Nanobody changes against a DUF459 domain-containing protein

The target, a DUF459 domain-containing protein from unclassified Alphaproteobacteria, possibly one domain of it: MLVRFAVFLWWVAVLPGSSLAQEVANRTTIVVFGDSQAAGLARGLQRILIEDQRYRVLNRTHAGAALVHAESEWLKPIQNFVANEKADFAVAMFGANDRLELKDPPGTNLRFRTDEWREAYAARIDQLLKPMIDAGLKVIWCGNPIARSGTYSADMSYINDIYAAEAAKFGAQFVPLWTAVADQEGHYAAFGKDRDGITQRMRADDGIHFTAPGYELIAEKVLELVPASPTNMP

The starting nanobody: QVQLVESGGGLVQPGGSLRLSCVDSRSLISIYISNWYRQAPGKERELVAALKRKGKTEYADSVKGRFTISRDNAKNTVYLQMRDLKPEDTAVYYCNLKLRPGAPDGPWGQGTQVTVSS

This is the structural model for those sequences.
Amino acid sequence: MLVRFAVFLWWVAVLPGSSLAQEVANRTTIVVFGDSQAAGLARGLQRILIEDQRYRVLNRTHAGAALVHAESEWLKPIQNFVANEKADFAVAMFGANDRLELKDPPGTNLRFRTDEWREAYAARIDQLLKPMIDAGLKVIWCGNPIARSGTYSADMSYINDIYAAEAAKFGAQFVPLWTAVADQEGHYAAFGKDRDGITQRMRADDGIHFTAPGYELIAEKVLELVPASPTNMP
Amino acid sequence: QVQLVESGGGLVQPGGSLRLSCVDSRSLISIYISNWYRQAPGKERELVAALKRKGKTEYADSVKGRFTISRDNAKNTVYLQMRDLKPEDTAVYYCNLKLRPGAPDGPWGQGTQVTVSS
């Protein structure tokens, strides 16, 4: 017999060919870049979204990442990502390791918080933002949270002002985190209310990082900017 | 701006059933606590049902066992299944999404009218 109905079954098999790999590829993808703080944020995003299969979170963070370091540490991962992978949103969180001198390309040391340092640092933020924006990613740039050290916190506030300015230039969204994690008086607190209103430890013992509930507060702030569906975006 | 749209209300006889829907076109409902409130004429708005994180539910005593709150993340929709409806269930029903437990915050949508005739 020439062709039974085996040809007909192939069409049915093709229709269920929306494989798990294709369904994962069709999910709204959030990629996270940055340092150990960004890694905590990425895990917080994953925990919150664990039962929402419309979304996936890619962790492309590296502990100790800093924009004051060599380009190969902070720019290359993002360039490789946009060349080889797809995402809908990029979440960037840097700065925790950036209270340092910056070497410009000629090798000149620029002192932290000088005008020259600020200009060079802003240029590095722009180098990072441009390939993501050009790839069509919707960029969310997280500010640094308050820390236990007043001096460290003042330095993070200084850096956050640069992030806000450069994000605005590129149409990225800057997300201030200070008020989300400070107490009602705007101070550092190791204990605070979690997402369920339960008071518990929210900060790690180092006065910089967060516990898992603390990173979930940060992640929640980011997710307020992520729409329910790409088709519902203006 | 509030993008919540409540629907599914109507006129029903005592003992009847209705399913209310709440769709949000902007907010990702899976990160919120989902609530249903109701307000009868001349009364204060009261909490009817809450769907908390990790699937925990709470109900007002007056509706416990008759109403079920649920959520469909794929449709970004919150439901209130109402069974064994009584004249005292007559009210405008409002959906509300909150990041934190606590008293309701505005702004509110228009709501959906449920009328149980006796």
């Amino acid at each position: 017999m020439l062709v039974r109905f085996a040809v007909f079954l192939w069409w049915v098999a093709v229709l269920p060919g929306s494989s798990l790999a294709q369904e994962v590829a069709n999910r709204t993808t959030i990629v996270v870049f940055g340092d150990s703080q960004a890694a905590g944020l990425a895990r917080g995003l994953q925990r919150i979204l664990i039962e929402d299969q419309r979304y996936r979170v890619l962790n492309r963070t590296h502990a100790g990442a800093a924009l004051v370091h060599a380009e190969s540490e902070w720019l290359k991962p993002i360039q490789n990502f946009v060349a080889n992978e797809k995402a809908d949103f990029a979440v960037a969180m840097f700065g925790a390791n950036d209270r340092l001198e910056l070497k410009d390309p000629p090798g000149t040391n620029l002192r932290f918080r000088t005008d020259e340092w600020r200009e060079a640092y802003a240029a590095r933020i722009d180098q990072l933002l441009k390939p993501m924006i050009d790839a069509g990613l919707k960029v969310i740039w997280c500010g640094n949270p308050i820390a236990r050290s007043g001096t460290y916190s003042a330095d993070m506030s200084y850096i956050n002002d640069i992030y806000a300015a450069e994000a605005a230039k590129f149409g990225a969204q800057f997300v201030p985190l200070w008020t989300a994690v400070a107490d009602q008086e705007g101070h550092y607190a190791a204990f605070g209310k979690d997402r369920d209103g339960i008071t518990q430890r929210m900060r790690a013992d180092d006065g910089i990082h967060f516990t898992a509930p603390g990173y979930e507060l940060i992640a929640e702030k980011v997710l307020e900017l992520v729409p329910a569906s790409p088709t519902n975006m203006p | 701006q509030v993008q919540l749209v409540e629907s599914g209300g109507g006129l029903v006889q005592p003992g009847g059933s209705l399913r209310l829907s709440c769709v949000d076109s902007r907010s990702l409902i899976s990160i919120y606590i989902s609530n249903w409130y109701r307000q009868a004429p001349g009364k204060e708005r009261e909490l009817v049902a809450a769907l908390k994180r990790k699937g925990k539910t709470e109900y007002a005593d007056s509706v416990k066992g008759r109403f079920t709150i649920s959520r469909d993340n794929a449709k970004n929709t919150v439901y209130l299944q109402m069974r064994d409806l009584k004249p005292e269930d007559t009210a405008v029903y409002y959906c509300n999404l909150k990041l934190r437990p606590g008293a309701p915050d505005g702004p509110w949508g228009q709501g959906t009218q449920v009328t149980v005739s006796s």

The binder's CDR1 loop lies along target Ile48, Asp52, Tyr55, Leu223 and Ala228. Its CDR2 and CDR3 loops meet a charged patch of target Arg195, Asp196, Glu220 and Glu224. Numbering is sequential along each chain, not by an antibody scheme.

All structures and outcomes here are computed, and none is measured in an experiment. Each variant is built on and compared with the template, the best design so far.

Is the binder improved by tryptophan in place of Arg26, in CDR1?

Prediction: It appears not; binding worsens sharply. Arg26 makes a backbone-to-backbone hydrogen bond with target Ala228, while the variant has no reliable pose. That bond needs no particular side chain, so the contacts leave the drop unexplained.

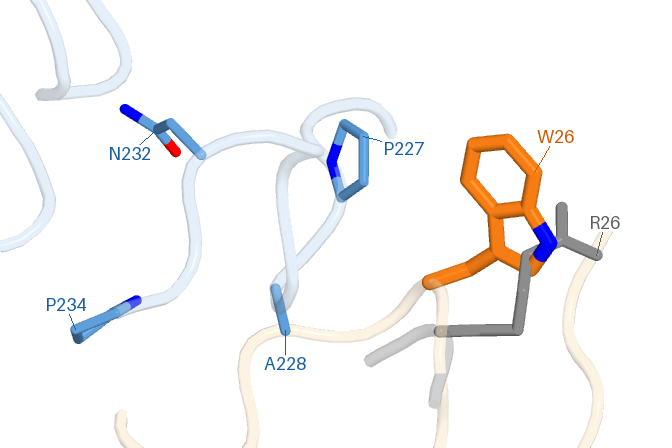
Tryptophan in place of Arg26 near target Pro227, Ala228, Asn232 and Pro234, with the old side chain gray, the new one orange and the target blue. Dashes in these pictures mark polar contacts in a single prediction; the description keeps to bonds found in a majority of the models.

Is predicted binding preserved with tryptophan in place of Arg26, arginine in place of Ser27, asparagine in place of Leu28 and isoleucine in place of Leu99?

Prediction: Preserved and improved, and this becomes the template. Trp26 keeps the backbone bond and lies against target Pro227, Asn232, Met233 and Pro234. Asn28 retains leucine's contact with target Tyr55, and its polar amide can hydrogen-bond, here to target Arg54 and Tyr55. Positions 27 and 99 keep their contacts. No single change can take the credit.

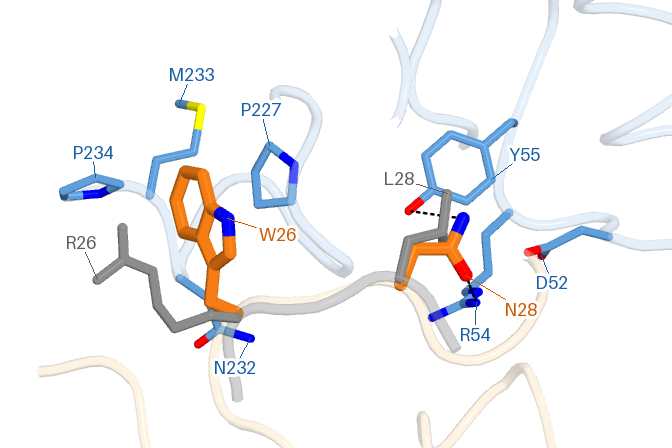
Tryptophan in place of Arg26 and asparagine in place of Leu28, near target Arg54, Tyr55, Pro227 and Met233.

Is arginine in place of Trp26 a favorable change?

Prediction: Neutral, and the template keeps Trp26. The ring's contacts go, but the backbone bond to target Ala228 remains. This suggests that the preceding gain owes more to the other three changes.

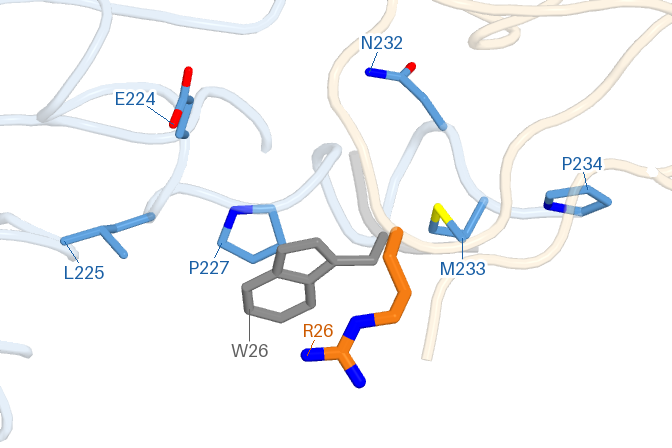
Arginine in place of Trp26, near target Pro227, Asn232, Met233 and Pro234.

True or false: valine in place of Asn28, asparagine in place of Ile31, and lysine in place of both Arg100 and Pro101 would cost predicted binding.

Prediction: True, much is lost, and no dependable pose emerges. Valine's side chain cannot make Asn28's hydrogen bonds, and a polar residue replaces Ile31 against hydrophobic target Leu223. In CDR3, the changes alter the residues touching target Asp196 and Glu220. Any of these could contribute.

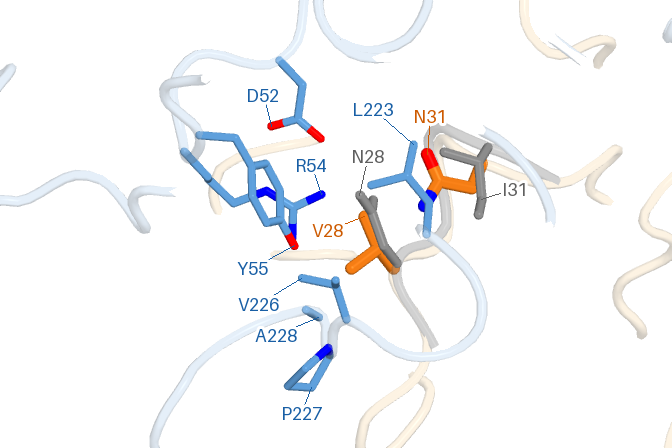
Valine in place of Asn28 and asparagine in place of Ile31, laid onto the template's pose near target Arg54, Tyr55 and Leu223.

Which way does predicted affinity move with tyrosine in place of Arg100?

Prediction: Steeply downward. Arg100 rests against target Arg195, Leu217 and Glu220 and forms a salt bridge with Glu220. The variant cannot be placed with confidence, plausibly because a neutral ring offers neither arginine's charge nor its flexible reach.

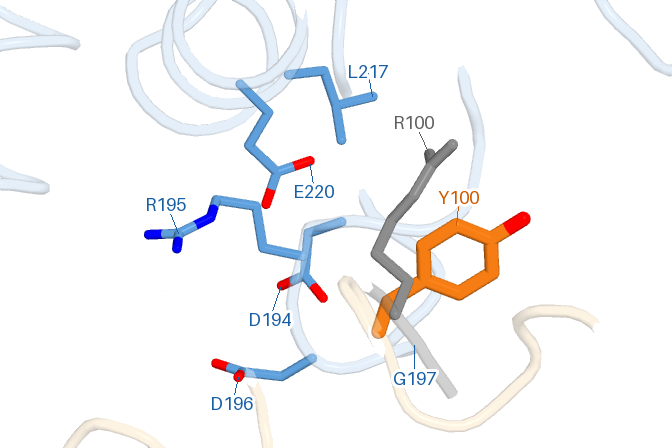
Tyrosine in place of Arg100, near target Arg195, Leu217 and Glu220.

Is histidine in place of Ser30, in CDR1, an upgrade over the template?

Prediction: No, it's a large downgrade. Serine hydrogen-bonds to target Asp52. Histidine still touches Asp52 but bonds to the backbone of target Ile48 instead, and binder Arg53 loses its salt bridge to target Glu220. The larger side chain may shift how the binder sits.

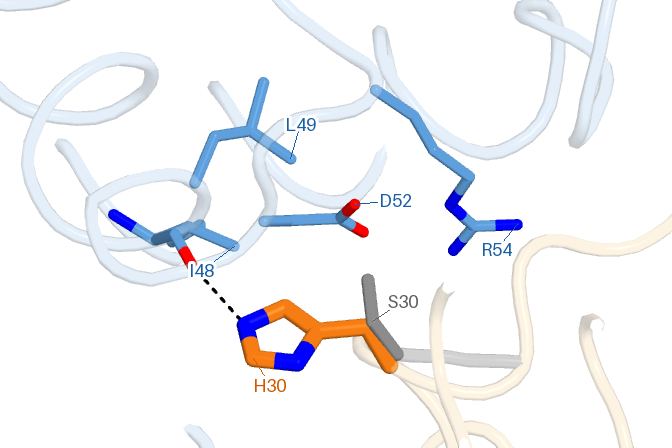
Histidine in place of Ser30, near target Ile48, Asp52 and Arg54.

Is the binder improved by lysine in place of Ile99, in CDR3?

Prediction: It appears not; binding stays about the same, and Ile99 remains. Contact with target Glu220 and Glu224 is traded for a salt bridge to Glu224. Charge pairs exposed to water often add little, which may explain the even exchange.

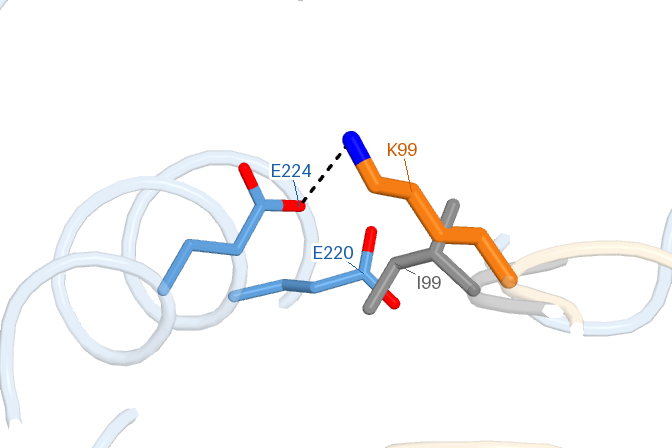
Lysine in place of Ile99, near target Glu220 and Glu224.

Is predicted binding preserved with asparagine in place of Gly55, in CDR2?

Prediction: Preserved and improved, so the change carries forward. Glycine has no consistent target contact, and asparagine only grazes target Glu51. Nearby, binder Arg53 settles against target Asp196 but loses its salt bridge to Glu220. These small shifts do not clearly explain the gain.

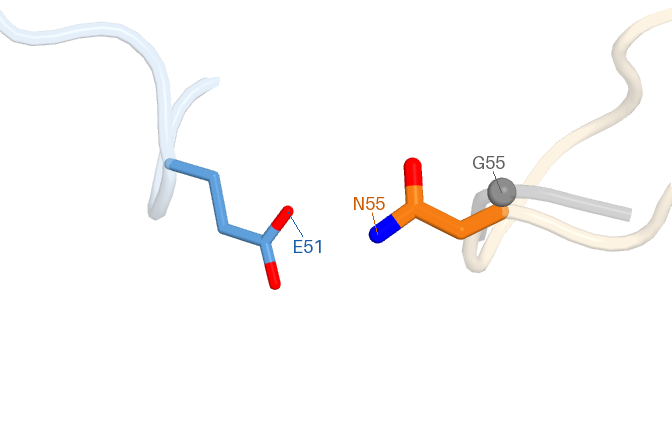
Asparagine in place of Gly55, near target Glu51.

Is lysine in place of Tyr32, in CDR1, a favorable change?

Prediction: No, strongly unfavorable. Tyrosine only brushes target Glu224, and lysine finds no lasting partner despite its opposite charge. Binder Ile99 loses contact with Glu224, and Arg100 no longer nestles against target Glu220, suggesting that the ring helps hold CDR3 in position.

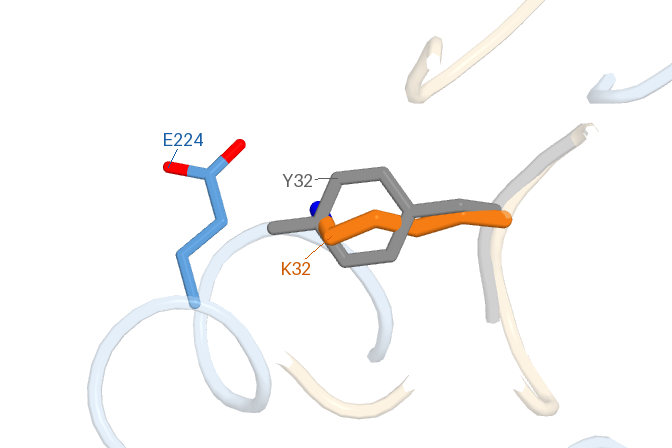
Lysine in place of Tyr32, near target Glu224.

True or false: tyrosine in place of Ser30 would cost predicted binding.

Prediction: True, binding is weaker. The ring lies against target Glu51 and Asp52 but gives up serine's hydrogen bond to Asp52. Binder Asn28 gains a bond to Asp52, while framework Asn73 loses contact with it. A small hydroxyl side chain seems to suit this acidic spot better.

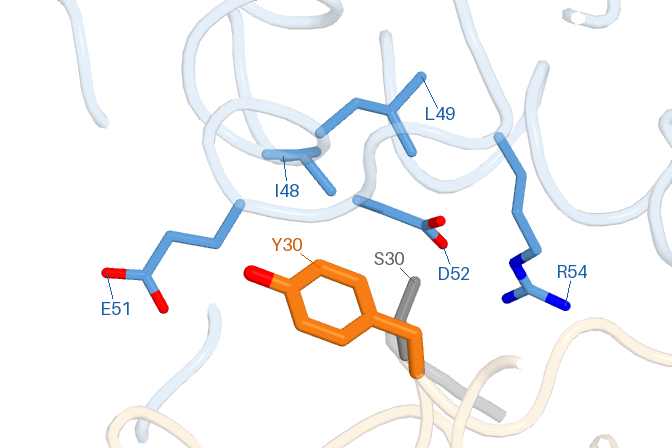
Tyrosine in place of Ser30, near target Glu51 and Asp52.

Which way does predicted affinity move with glycine in place of Arg27, in CDR1?

Prediction: Downward. Both residues only skim target Ala228, so the losses lie elsewhere: binder Asn73, Asn76 and Arg100 ease away from target Asp52, Ala228 and Glu220, respectively. Glycine's flexibility may loosen the loop.

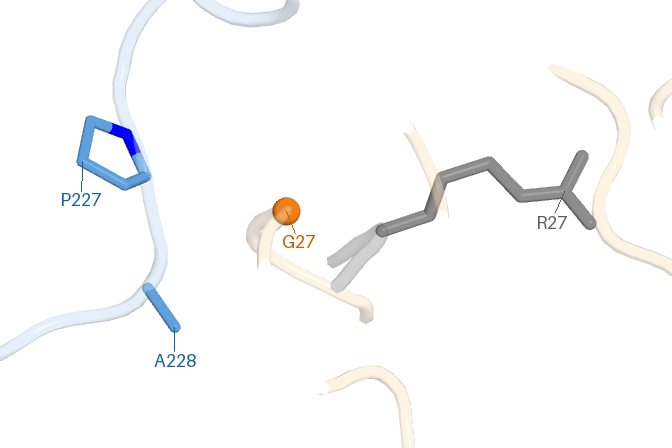
Glycine in place of Arg27, near target Pro227 and Ala228.

Is histidine in place of Arg53, in CDR2, an upgrade over the template?

Prediction: Yes, it's an upgrade, and becomes the template. Arginine forms salt bridges with target Asp196 and Glu216 but sits close to the like charge of target Arg195. Histidine, usually neutral, keeps the Arg195 contact and probably relieves that repulsion. Binder Lys54 takes over the bridge to Asp196, and binder Asn55 and Asn28 gain hydrogen bonds to target Glu51 and Asp52, respectively.

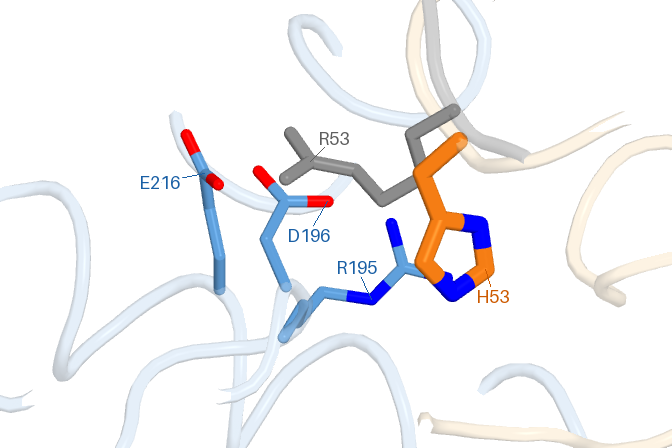
Histidine in place of Arg53, near target Arg195, Asp196 and Glu216.

Is the binder improved by leucine in place of Arg100?

Prediction: It appears not; binding worsens greatly. Leucine makes only glancing contact with target Asp194 and Arg195. The salt bridge to target Glu220 disappears, as does binder Lys54's to target Asp196. As with tyrosine, the loss of a long, charged side chain is the likely cause.

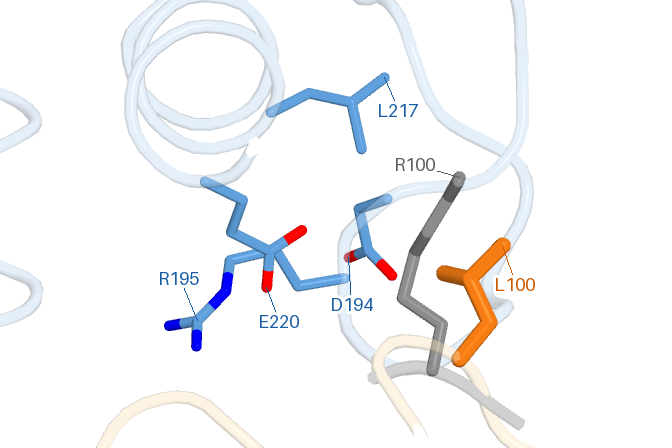
Leucine in place of Arg100, near target Asp194, Arg195 and Glu220.

Is predicted binding preserved with phenylalanine in place of Trp26, aspartate in place of Ser30, glutamine in place of His53 and histidine in place of Arg100?

Prediction: No, it's greatly reduced, with no trustworthy pose. Aspartate would put a negative charge beside target Asp52, and histidine is a poor substitute in the salt bridge to target Glu220. Both are plausible causes, but the four effects cannot be separated.

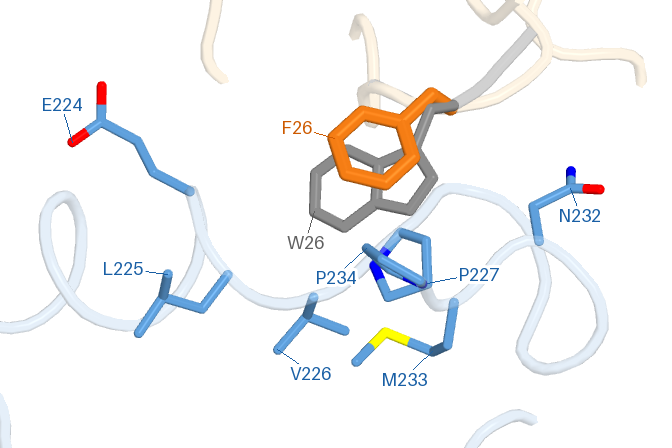
Phenylalanine in place of Trp26, laid onto the template's pose near target Leu225, Pro227, Met233 and Pro234.

Is it favorable to put leucine in place of both Ser30 and Ile31, lysine in place of Arg100 and isoleucine in place of Pro101?

Prediction: No, highly unfavorable. Leu30 lacks the hydrogen bond to target Asp52. Leu31 keeps target Leu223 but loses Ile48 and the backbone bond to Arg195. Lys100, though positive, forms no bridge to target Glu220, and Ile101 hardly reaches target Asp196, which proline rests against. The blame cannot be assigned to one change.

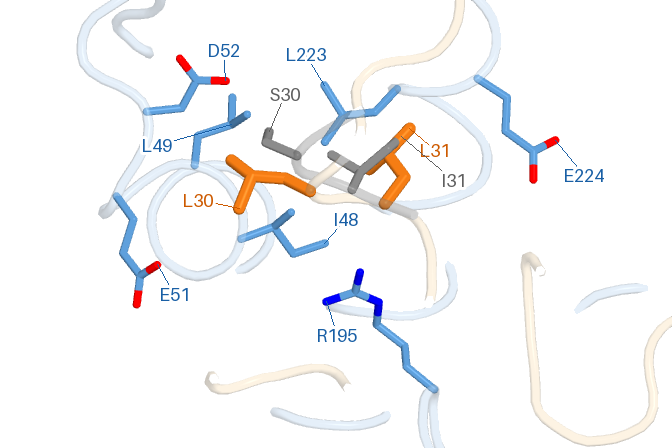
Leucine in place of both Ser30 and Ile31, near target Ile48, Asp52, Arg195 and Leu223.

True or false: phenylalanine in place of Ser30 would cost predicted binding.

Prediction: True, some binding is lost. The ring touches target Glu51 and Asp52 but cannot replace serine's hydrogen bond, and binder Asn55 and Asn73 lose their bonds to Glu51. As with the other rings here, added contact apparently fails to repay the lost bonding.

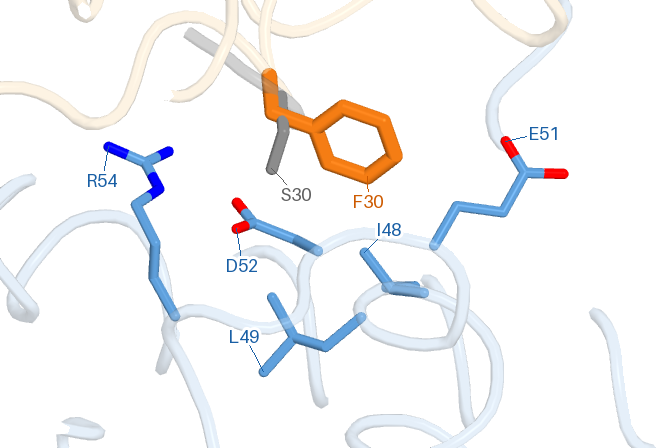
Phenylalanine in place of Ser30, near target Glu51 and Asp52.

Which way does predicted affinity move with phenylalanine in place of Ile31?

Prediction: Downward. The ring keeps target Leu223 and the backbone bond to Arg195, and exchanges Ile48 for target Leu49, Tyr55 and Val226. Its bulk seems to displace its neighbors: binder Asn28 loses its bond to target Asp52, and Asn73 its bond to target Glu51.

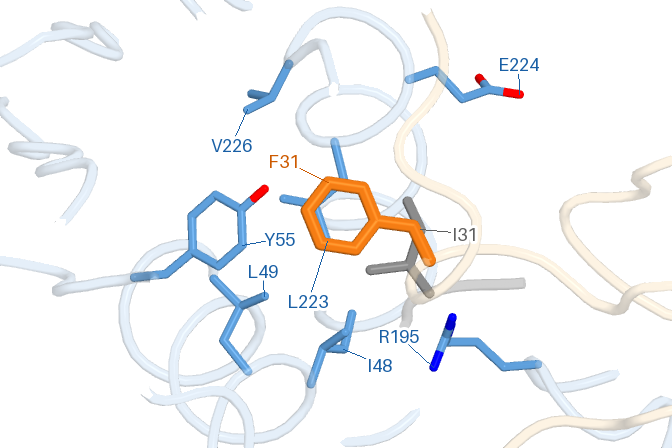
Phenylalanine in place of Ile31, near target Ile48, Leu49, Tyr55, Leu223 and Val226.

The best design carries Trp26, Arg27, Asn28, His53, Asn55 and Ile99. It has a confidently modeled interface and is predicted to bind far better than the starting nanobody.

Its sequence: QVQLVESGGGLVQPGGSLRLSCVDSWRNISIYISNWYRQAPGKERELVAALKHKNKTEYADSVKGRFTISRDNAKNTVYLQMRDLKPEDTAVYYCNLKIRPGAPDGPWGQGTQVTVSS

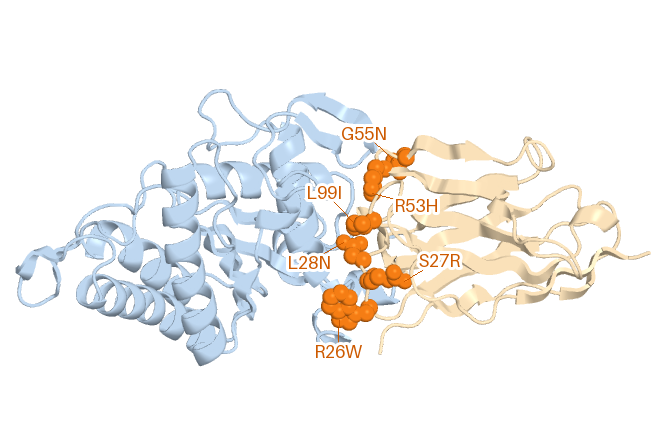
The final complex, with the target pale blue, the binder pale orange and the side chains that differ from the start as orange spheres.

What does this target want from a binder? The predictions favor small polar side chains facing target Glu51, Asp52, Arg54 and Tyr55: binder Ser30, Asn28 and Asn55, supported by framework Asn73 and Asn76. They favor a medium hydrophobic residue, Ile31, against target Ile48 and Leu223. At the charged patch, they favor Arg100 paired with target Glu220, Lys54 with target Asp196, and histidine over arginine at position 53, beside target Arg195.

In the improved template, binder position 26 accepts tryptophan or arginine, both bonding through the backbone to target Ala228, and position 99 accepts isoleucine or lysine. The predictions argue against rings at binder positions 30 and 31, any tested replacement of Arg100, glycine at 27 and lysine at 32, even though those last two positions scarcely touch the target.